# Side chain changes in a minibinder against an RNA 2',3'-cyclic phosphodiesterase

The surface this binder covers spans strands, short helices and several loops of the RNA 2',3'-cyclic phosphodiesterase from Acidipropionibacterium. It mixes aromatic side chains, prolines and an acidic loop. The binder is a 77-residue, three-helix protein whose second helix makes most of the starting contacts. Every structure and binding effect here is a computational prediction, not a measurement.

Target sequence: MRWCHSLFSDRKGVPAHDRAWTVEDNVRVPSAVILSFPDIDAVIGDIRDHLDPSASWGIPAHVSLIYPFARAHRITPELLETVRAVAAGTQPFEVRFDRTGWFGDETVWLGPAPQPALDDVVARCLAAFPQYPPYGGEFDEFVAHLTLVTGHSAQEAKDAERAVLPELPISTTAGGLTVVAGAPEPGGFDVVGEYPFAAREGSST

Starting binder: MAELILRMIKKGKLTKRDLQIALQAFFQGYMVAVEKAREEHGGKDSEETEKEIEELREEFVEEIKEILEEFRKNREQ

Predicted starting complex, target first:
Amino acid sequence: MRWCHSLFSDRKGVPAHDRAWTVEDNVRVPSAVILSFPDIDAVIGDIRDHLDPSASWGIPAHVSLIYPFARAHRITPELLETVRAVAAGTQPFEVRFDRTGWFGDETVWLGPAPQPALDDVVARCLAAFPQYPPYGGEFDEFVAHLTLVTGHSAQEAKDAERAVLPELPISTTAGGLTVVAGAPEPGGFDVVGEYPFAAREGSST
Amino acid sequence: MAELILRMIKKGKLTKRDLQIALQAFFQGYMVAVEKAREEHGGKDSEETEKEIEELREEFVEEIKEILEEFRKNREQ
């Protein structure tokens, strides 16, 4: 299985082994660290099923924190323990998706209202995985977004935005980190691990 | 999608925040292209499928490099 290779760790200086791994990894298997919100699919799942390819691959409504992550065959227990440790240092927090956003005229996403706990878990994920800098570290800030539509017509994207706007705001809870990996085919992604956030200790209540 | 992103960068219309969203959408487009290549070959890992997917990956890698290089150039102005 072959994960989506980071462009900045590019194939320069990795000559002969690439061919052997490429043959073994014909089914390119990317992975990601996400916040998963399957309950939101009660509201947006019909739109996502038609207009977001990740839904057909088996990924619930989500915000990607680290994408791409490690190649699927390079996901070790040590990497997963690092994800678990980040999650263990985080308490559950509310996320309220209260606006739409665009890229071009064919990608529509839902944006969360400001949430310091979201910013904090993102920062800790990025600090824990400096070897997976998003796109070579060109970013010094993170834009959390939940993709609603991508890769379809502008009219379909407009219609989807019109359909979702009356449903906003959508409130949910971020309860943990999820690692997904798979291939871009129907049902092709699996949950590699789910790592719940820590419950608040009630020492003084 | 690469051409749109490059055009927006050259016109100074792509913010740093927009770039993150744009690259994620572009990567999703690459994944869709891989999915379609596999469907054309019945979902099998044949030499033909492998070759097509490798060509897609090489194109994607080159386009990402071009996007990031152009973005850096426009920030250094």
């Amino acid at each position: 299985m072959r994960w989506c290779h980071s462009l900045f760790s590019d194939r320069k200086g990795v000559p002969a082994h690439d061919r052997a791994w490429t043959v073994e990894d014909n089914v390119r298997v990317p992975s990601a660290v996400i916040l998963s919100f399957p309950d939101i699919d009660a509201v947006i799942g019909d739109i996502r099923d038609h207009l977001d390819p990740s839904a057909s691959w088996g990924i619930p409504a989500h915000v990607s924190l680290i994408y791409p992550f490690a190649r699927a065959h390079r996901i070790t227990p040590e990497l997963l323990e690092t994800v678990r440790a980040v999650a263990a240092g985080t308490q559950p927090f509310e996320v309220r998706f209260d606006r739409t956003g665009w890229f071009g005229d064919e990608t529509v996403w839902l944006g969360p209202a400001p949430q310091p706990a979201l910013d904090d878990v993102v920062a800790r994920c990025l600090a824990a995985f400096p070897q997976y800098p998003p796109y070579g570290g060109e970013f010094d800030e993170f834009v959390a977004h939940l993709t609603l539509v991508t890769g379809h017509s502008a009219q379909e994207a407009k219609d989807a935005e019109r359909a979702v706007l009356p449903e906003l705001p959508i409130s949910t809870t971020a309860g943990g980190l999820t690692v997904v990996a798979g291939a871009p085919e129907p049902g092709g992604f699996d949950v590699v691990g789910e790592y719940p956030f820590a419950a608040r200790e009630g020492s003084s209540t | 999608m690469a051409e749109l992103i490059l055009r927006m960068i050259k016109k100074g219309k792509l913010t740093k925040r927009d770039l993150q969203i744009a690259l994620q959408a572009f990567f999703q487009g690459y994944m869709v292209a891989v999915e379609k290549a596999r469907e054309e070959h019945g979902g099998k890992d044949s030499e033909e499928t492998e070759k097509e997917i490798e060509e897609l990956r090489e194109e994607f890698v080159e386009e990402i490099k071009e996007i990031l290089e152009e973005f850096r150039k426009n920030r250094e102005q």

Each variant is built on, and compared with, the best design so far, which I call the reference.

## 1. M8->D and L14->F

Binder M8, in helix 1, and L14, in the following loop, both rest against target F103. Following M8->D and L14->F, the target is predicted to be bound far worse than by the reference.

The variant has no reliable placement, so there are no new contacts to read. A carboxylate is a poor partner for a phenyl ring, and the larger F14 may crowd the site, but either change could be responsible. Both are dropped.

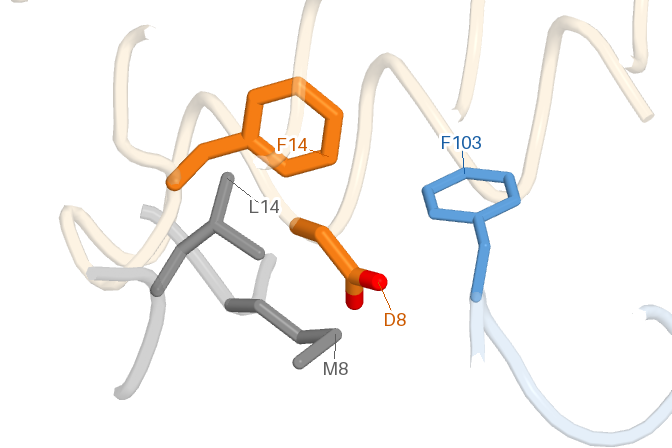
M8->D and L14->F beside target F103, with old side chains in gray, new ones in orange and target residues in blue. Each close-up shows one of several predicted models, with close polar atoms joined by dashes; a bond that most other predictions lack is treated as absent in the text.

## 2. K16->W and Q20->I

In helix 2, binder K16 forms a salt bridge with target D140, while Q20 lies against target F139, F142 and V143 and hydrogen bonds to the V143 backbone. The binder bearing K16->W and Q20->I is predicted to underperform the reference by a wide margin.

The model cannot dock it with confidence. Isoleucine cannot make that side chain hydrogen bond, and tryptophan puts a large ring beside an acidic loop. Either could be costly, and neither is kept.

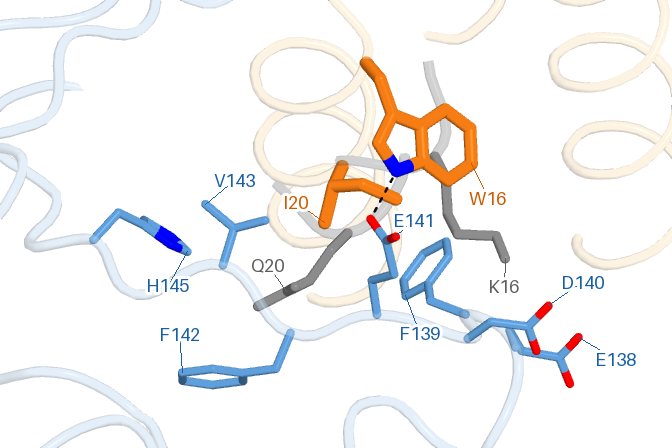
K16->W and Q20->I along target residues E138 to V143 and H145.

## 3. K16->Y

Here binder K16, the partner of target D140, changes alone. Predicted binding by the K16->Y variant trails that of the reference badly.

No trustworthy binding mode emerges, so one aromatic substitution here is enough to upset the modelled complex. I suspect a rigid ring fits this loop less easily than a slender, flexible chain. K16 stays.

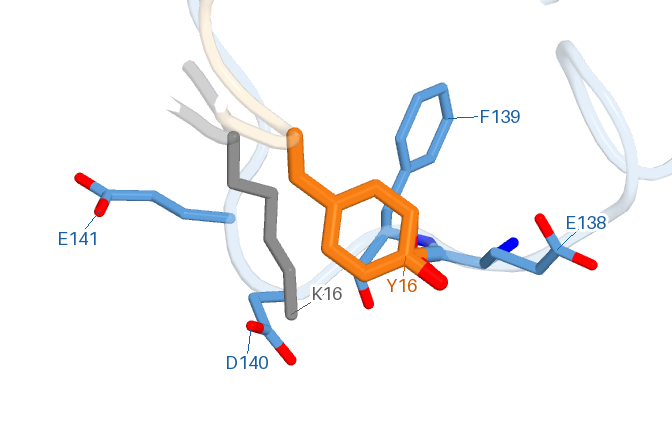
K16->Y next to target E138, F139, D140 and E141.

## 4. M31->F and I64->V

Binder M31, in helix 2, nestles among target P30, W57, P184 and F189, while I64 in helix 3 has no consistent target contact. The way I see the prediction, M31->F with I64->V is a large loss for binding.

The placement on the target becomes uncertain. Phenylalanine may be too wide for the space methionine fills, although valine could also loosen the binder's own packing. The pair is discarded.

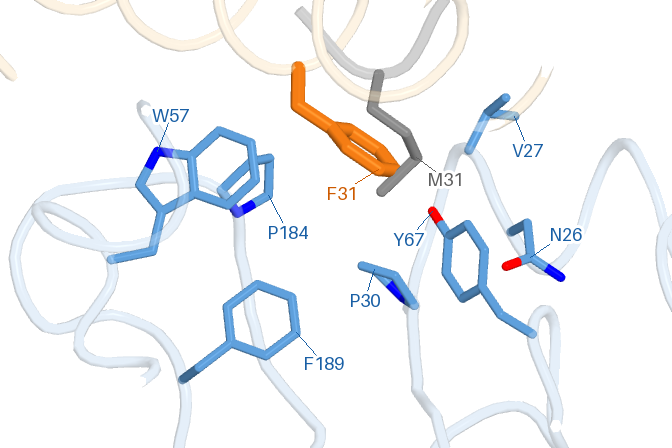
M31->F among target P30, W57, Y67, P184 and F189.

## 5. F60->A and I64->L

Neither F60 nor I64, both in the binder's third helix, touches the target consistently. If F60->A and I64->L are introduced, the predicted verdict for binding is essentially no change.

The binder shifts, bringing L64 against target V23, and A60, F27 and V61 against target V27. These hydrophobic contacts apparently offer an alternative fit with no net advantage, so the reference stands.

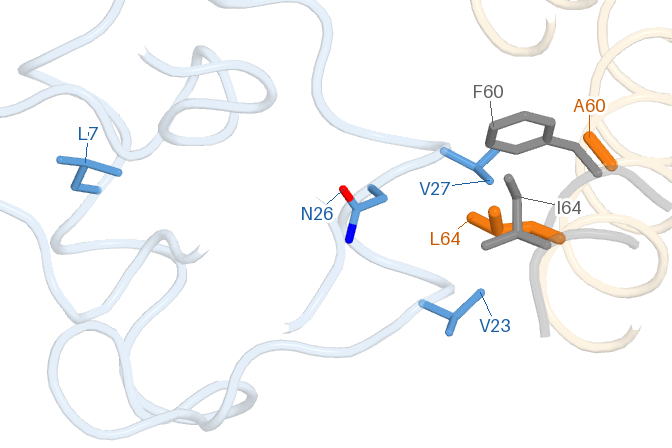
F60->A and I64->L near target L7, V23, N26 and V27.

## 6. E35->Q

Binder E35, late in helix 2, hydrogen bonds to target W57 and lies against that ring and target P184 and E185. Following E35->Q, the target is expected to be bound better than by the reference.

Q35 keeps the hydrogen bond and the contacts with P184 and E185. The likely benefit is that an amide does the same job without setting a negative charge beside E185. The gain comes even though binder R38 loses its salt bridge to E185. This variant becomes the reference.

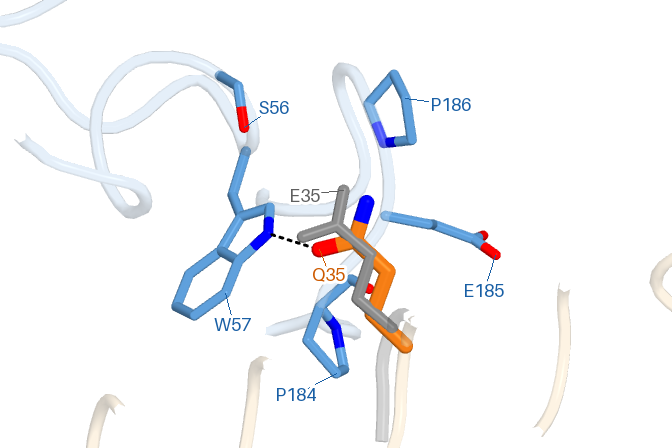
E35->Q with target S56, W57, P184, E185 and P186.

## 7. R38->Q and E50->W

Binder R38, in helix 2, now lacks a stable target contact, as does E50 in helix 3. The binder bearing R38->Q and E50->W falls far short of the reference in the prediction.

Q38 only grazes target P184 and E185, and W50 finds no regular partner. The contacts do not explain so large a drop, though both changes alter the binder's charge pattern. Neither is carried forward.

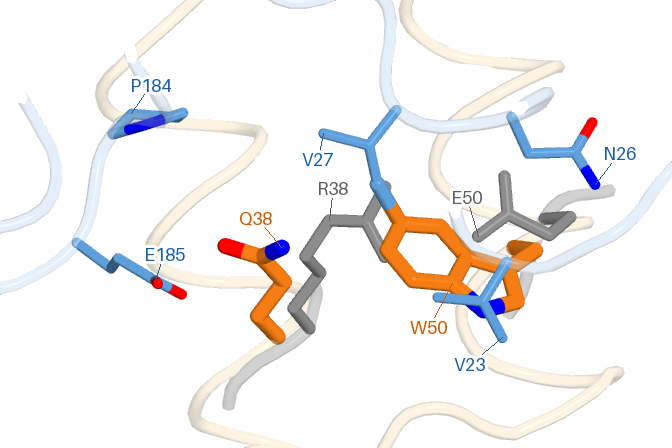
R38->Q and E50->W with target V23, N26, V27, P184 and E185.

## 8. L68->I and R75->L

In helix 3, binder L68 brushes target Y135 and E138, and R75 just reaches E138. Computed binding by the variant with L68->I and R75->L resembles that of the reference.

I68 makes slight contact with target G136, and L75 still skims E138. Marginal contacts replace marginal contacts, which probably explains the flat result. The reference is unchanged.

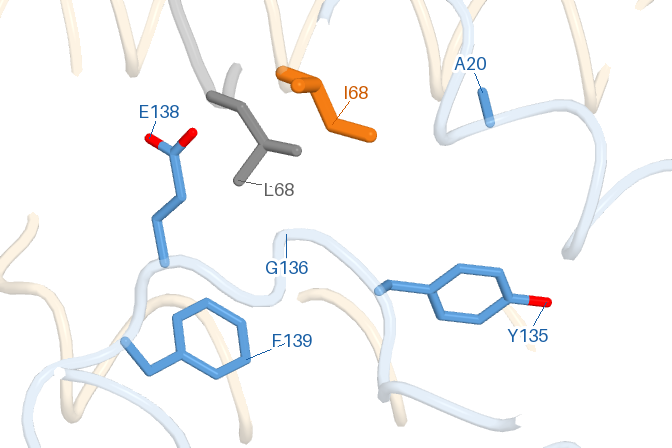
L68->I near target Y135, G136, E138 and F139.

## 9. R38->D

This time binder R38, still without a steady target partner, changes alone. As I read the model, R38->D is a major loss for binding.

D38 sits close to target E185, and farther away binder K16 stops packing against target D140. Repulsion between the neighboring carboxylates is a plausible contributor, though it cannot account for the previous variant containing neutral Q38. R38 is retained.

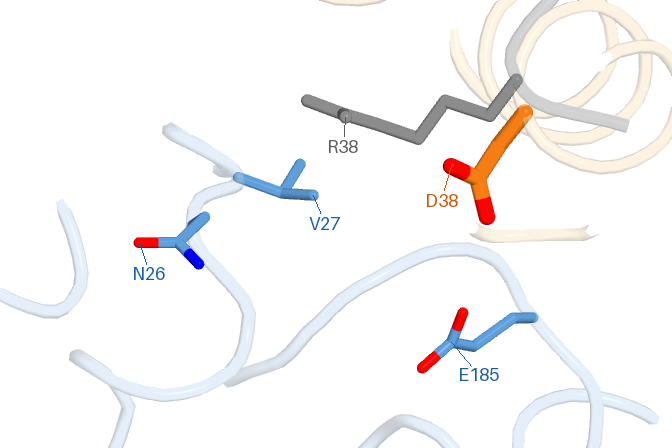
R38->D with target N26, V27 and E185.

## 10. L4->M and A25->R

Binder L4, in helix 1, lightly touches target F103, and A25 in helix 2 is just within reach of target T107 and T150. If L4->M and A25->R are introduced, the computed verdict for binding is impairment.

M4 settles against F103, and R25 hydrogen bonds to both threonines. However, binder Q28 loses contact with target T150, and binder K16 no longer packs against target D140. The long arginine may gain its bonds at its neighbors' expense, but it is not tested alone. Both changes are dropped.

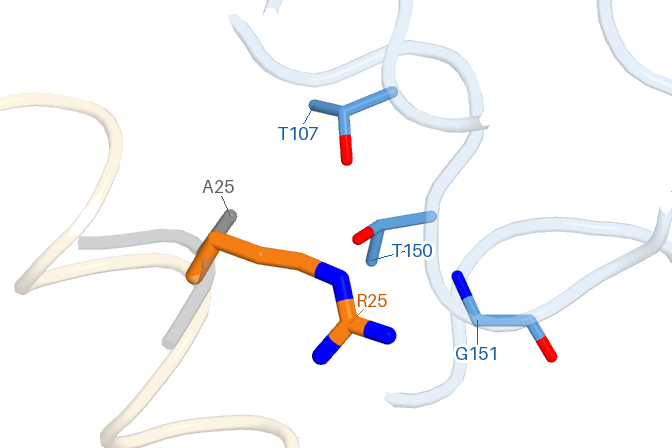
A25->R beside target T107, T150 and G151.

## 11. L19->A

Binder L19, in helix 2, leans on target F139. Following L19->A, the model has the target bound worse than by the reference.

A19 makes no lasting contact. Other interactions rearrange, with binder R75 replacing R72 in a salt bridge to target E138. The simplest reading is that a methyl group is too short to cover the F139 ring. L19 stays.

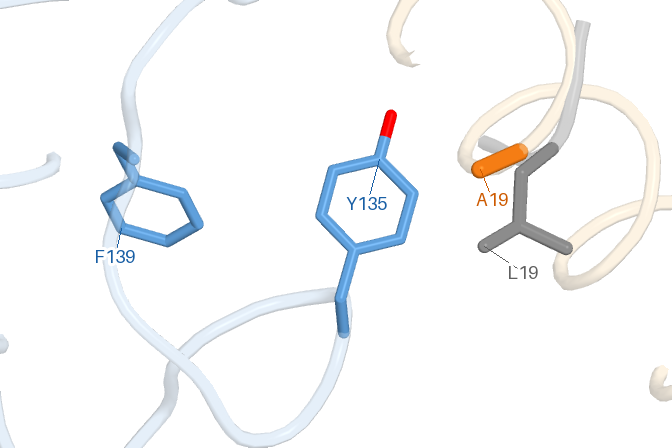
L19->A near target Y135 and F139.

## 12. Q24->H and F60->Y

Binder Q24, midway along helix 2, hydrogen bonds to target H145, and F60 in this reference contacts target V23. The binder bearing Q24->H and F60->Y is predicted to outperform the reference.

H24 keeps the hydrogen bond and also packs against target Y67 and H145, while Y60 has no persistent target contact. Binder Q20 gains a hydrogen bond to the target E141 backbone, and binder R75 a salt bridge to target E138. An imidazole seems well suited to a site both polar and aromatic, but I cannot separate its effect from that of Y60. Both enter the new reference.

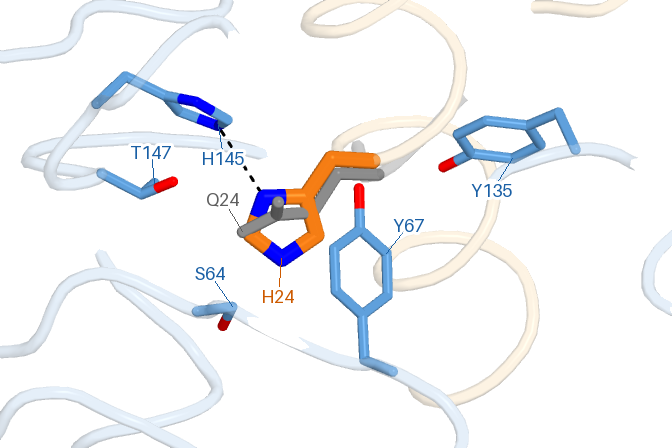
Q24->H among target S64, Y67, Y135, H145 and T147.

## 13. G29->H and M31->L

In helix 2, binder G29 has no regular target contact, while M31 touches target P30, W57, P184 and F189. Modelled binding by the variant with G29->H and M31->L surpasses that of the reference.

The binder repositions, and H29 hydrogen bonds to target T150 and the G151 backbone. L31 keeps P30, W57 and P184 but gives up F189. Histidine reaches a loop that glycine could not, and replacing glycine often steadies a helix, though leucine's fit may contribute too. The pair is carried forward as the reference.

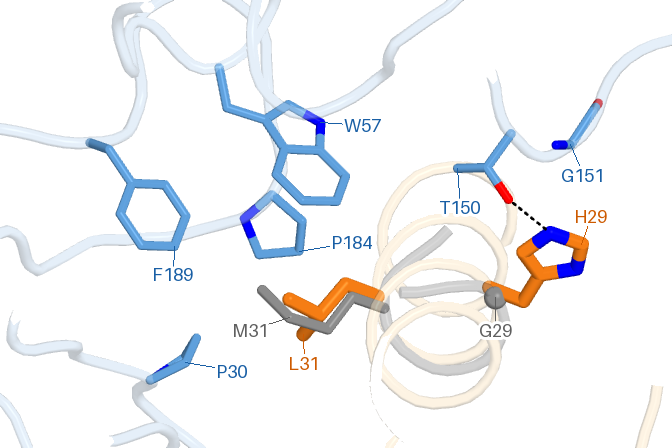
G29->H and M31->L with target P30, W57, T150, G151, P184 and F189.

## 14. R38->M

In this reference, binder R38 makes only glancing contact with target E185. To my eye, R38->M is a non-event for predicted binding.

M38 rests on target P184. The binder shifts, and its Q28 trades a hydrogen bond to target D52 for one to Y67. A positive charge at position 38 thus looks dispensable here. A long side chain may matter more, although Q38 and D38 were tried in an earlier reference. The change is not adopted.

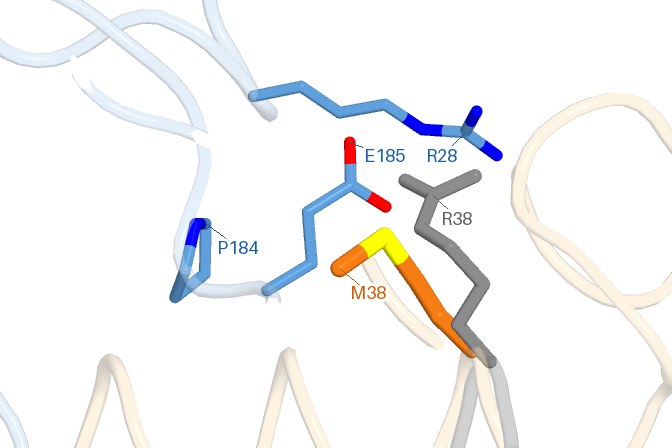
R38->M near target R28, P184 and E185.

## 15. F27->K

Binder F27, in helix 2, packs against target Y67. If F27->K is introduced, the predicted verdict for binding is severe impairment.

K27 still touches Y67 and hydrogen bonds to the target N26 backbone. But the binder moves, losing its Q28 hydrogen bond to target D52 and its R75 salt bridge to target E138. Lysine probably cannot replace the broad nonpolar face of the ring, and its charge is costly to shield from water. F27 stays.

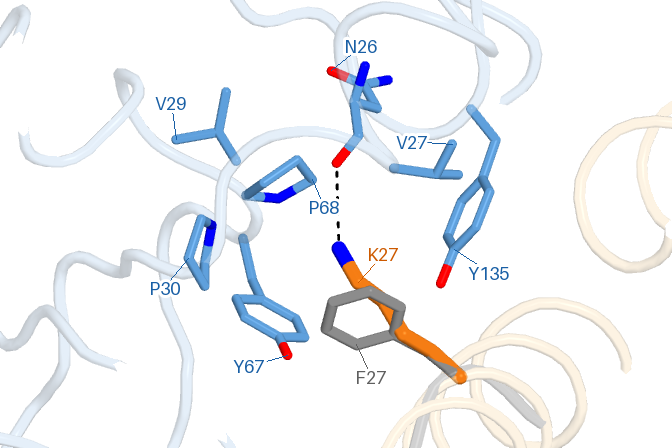
F27->K among target N26, V27, P30, Y67, P68 and Y135.

## 16. L23->M and Y30->I

In helix 2, binder L23 contacts both target Y135 and F139, while Y30 has no consistent target partner. Following L23->M and Y30->I, the target is predicted to be bound less well than by the reference.

M23 keeps only Y135, and I30 meets target V27. As the binder shifts, its L4 leaves target F103, K16 leaves F139 and Q28 loses its bond to D52. Leucine may bridge the two rings better, or losing Y30 may alter the helical bundle. Neither change is kept.

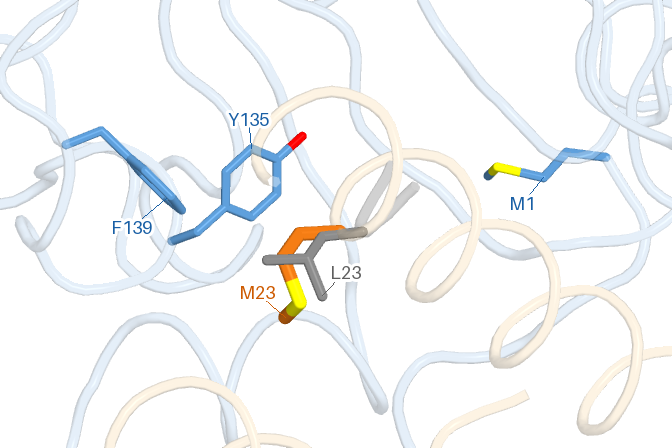
L23->M beside target M1, Y135 and F139.

## 17. I64->Y

Binder I64 now rests against the target's M1. The binder bearing I64->Y performs like the reference in the prediction.

Y64 only skims target Y135 and G136. In the shifted complex, binder H24 loses its hydrogen bond to target H145, and binder Q28 exchanges target D52 and T150 for Y67. Position 64 appears fairly tolerant, in line with the earlier variant containing L64. I64 remains.

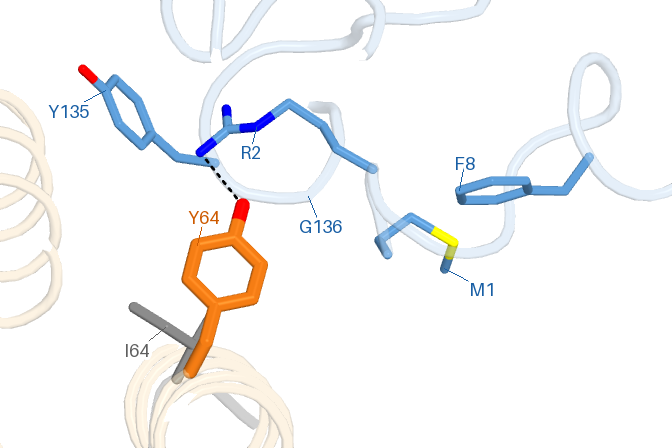
I64->Y with target M1, R2, F8, Y135 and G136.

## 18. K16->E and L19->M

Binder K16 and L19 both touch target F139, and K16 also forms the salt bridge to target D140. Predicted binding by the variant with K16->E and L19->M is on a par with that of the reference.

Both new side chains keep contact with F139, and E16 hydrogen bonds to the D140 backbone despite the nearby like charge. Binder F71 gains target F139, while binder L14 loses target F103. Unless M19 masks a penalty, the salt bridge is not essential, which suggests shape was the trouble with aromatic rings at position 16. The reference stands.

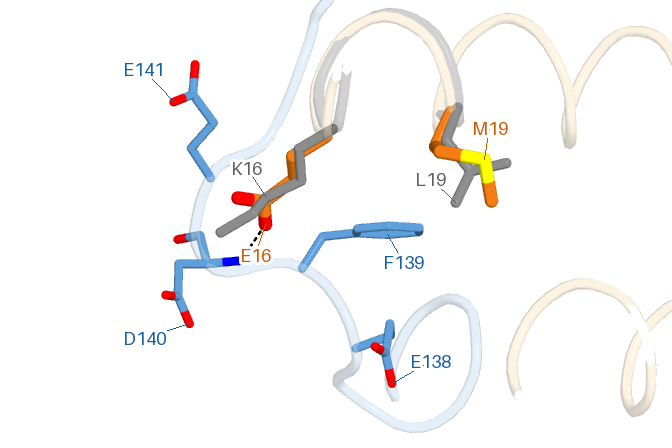
K16->E and L19->M along target E138, F139, D140 and E141.

## What this target wants from a binder

The best design is variant 13, which carries Q24->H, G29->H, M31->L, E35->Q and F60->Y. It is predicted to bind far better than the start, with a confidently modelled interface.

Final binder: MAELILRMIKKGKLTKRDLQIALHAFFQHYLVAVQKAREEHGGKDSEETEKEIEELREEYVEEIKEILEEFRKNREQ

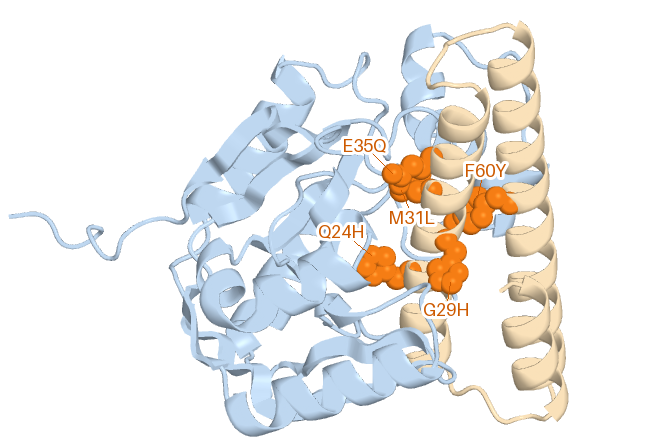
The final complex, with the target in pale blue, the binder in pale orange and side chains that differ from the start as orange spheres.

The predictions favor nonpolar cover for the target's aromatic residues. Binder M1, L4, I5, M8, L14 and A22 gather around target F103, and binder I21 meets target W109. Helix 2 carries most of the remaining interface, favoring leucine or methionine at 19 for target F139, leucine at 23 for Y135 and F139, phenylalanine at 27 for Y67, and an aliphatic chain at 31 for P30, W57 and P184.

Between these patches, they favor hydrogen bonding side chains that need no charge: binder Q20 to the target backbone at E141 and V143, H24 to target H145, H29 to target T150 and G151, and Q35 to target W57. Of the retained changes, only E35->Q is tested alone.

The predictions argue against an aromatic ring at binder position 16, alanine at 19, lysine at 27, and acids at 35 or 38 near target E185. Phenylalanine at 31 and aspartate at 8 are suspect, though each appears only in a pair. Helix 3 seems more forgiving at 60, 64, 68 and 75. Throughout, a new hydrogen bond is no guarantee of better predicted binding, so check what the rest of the interface gives up for it.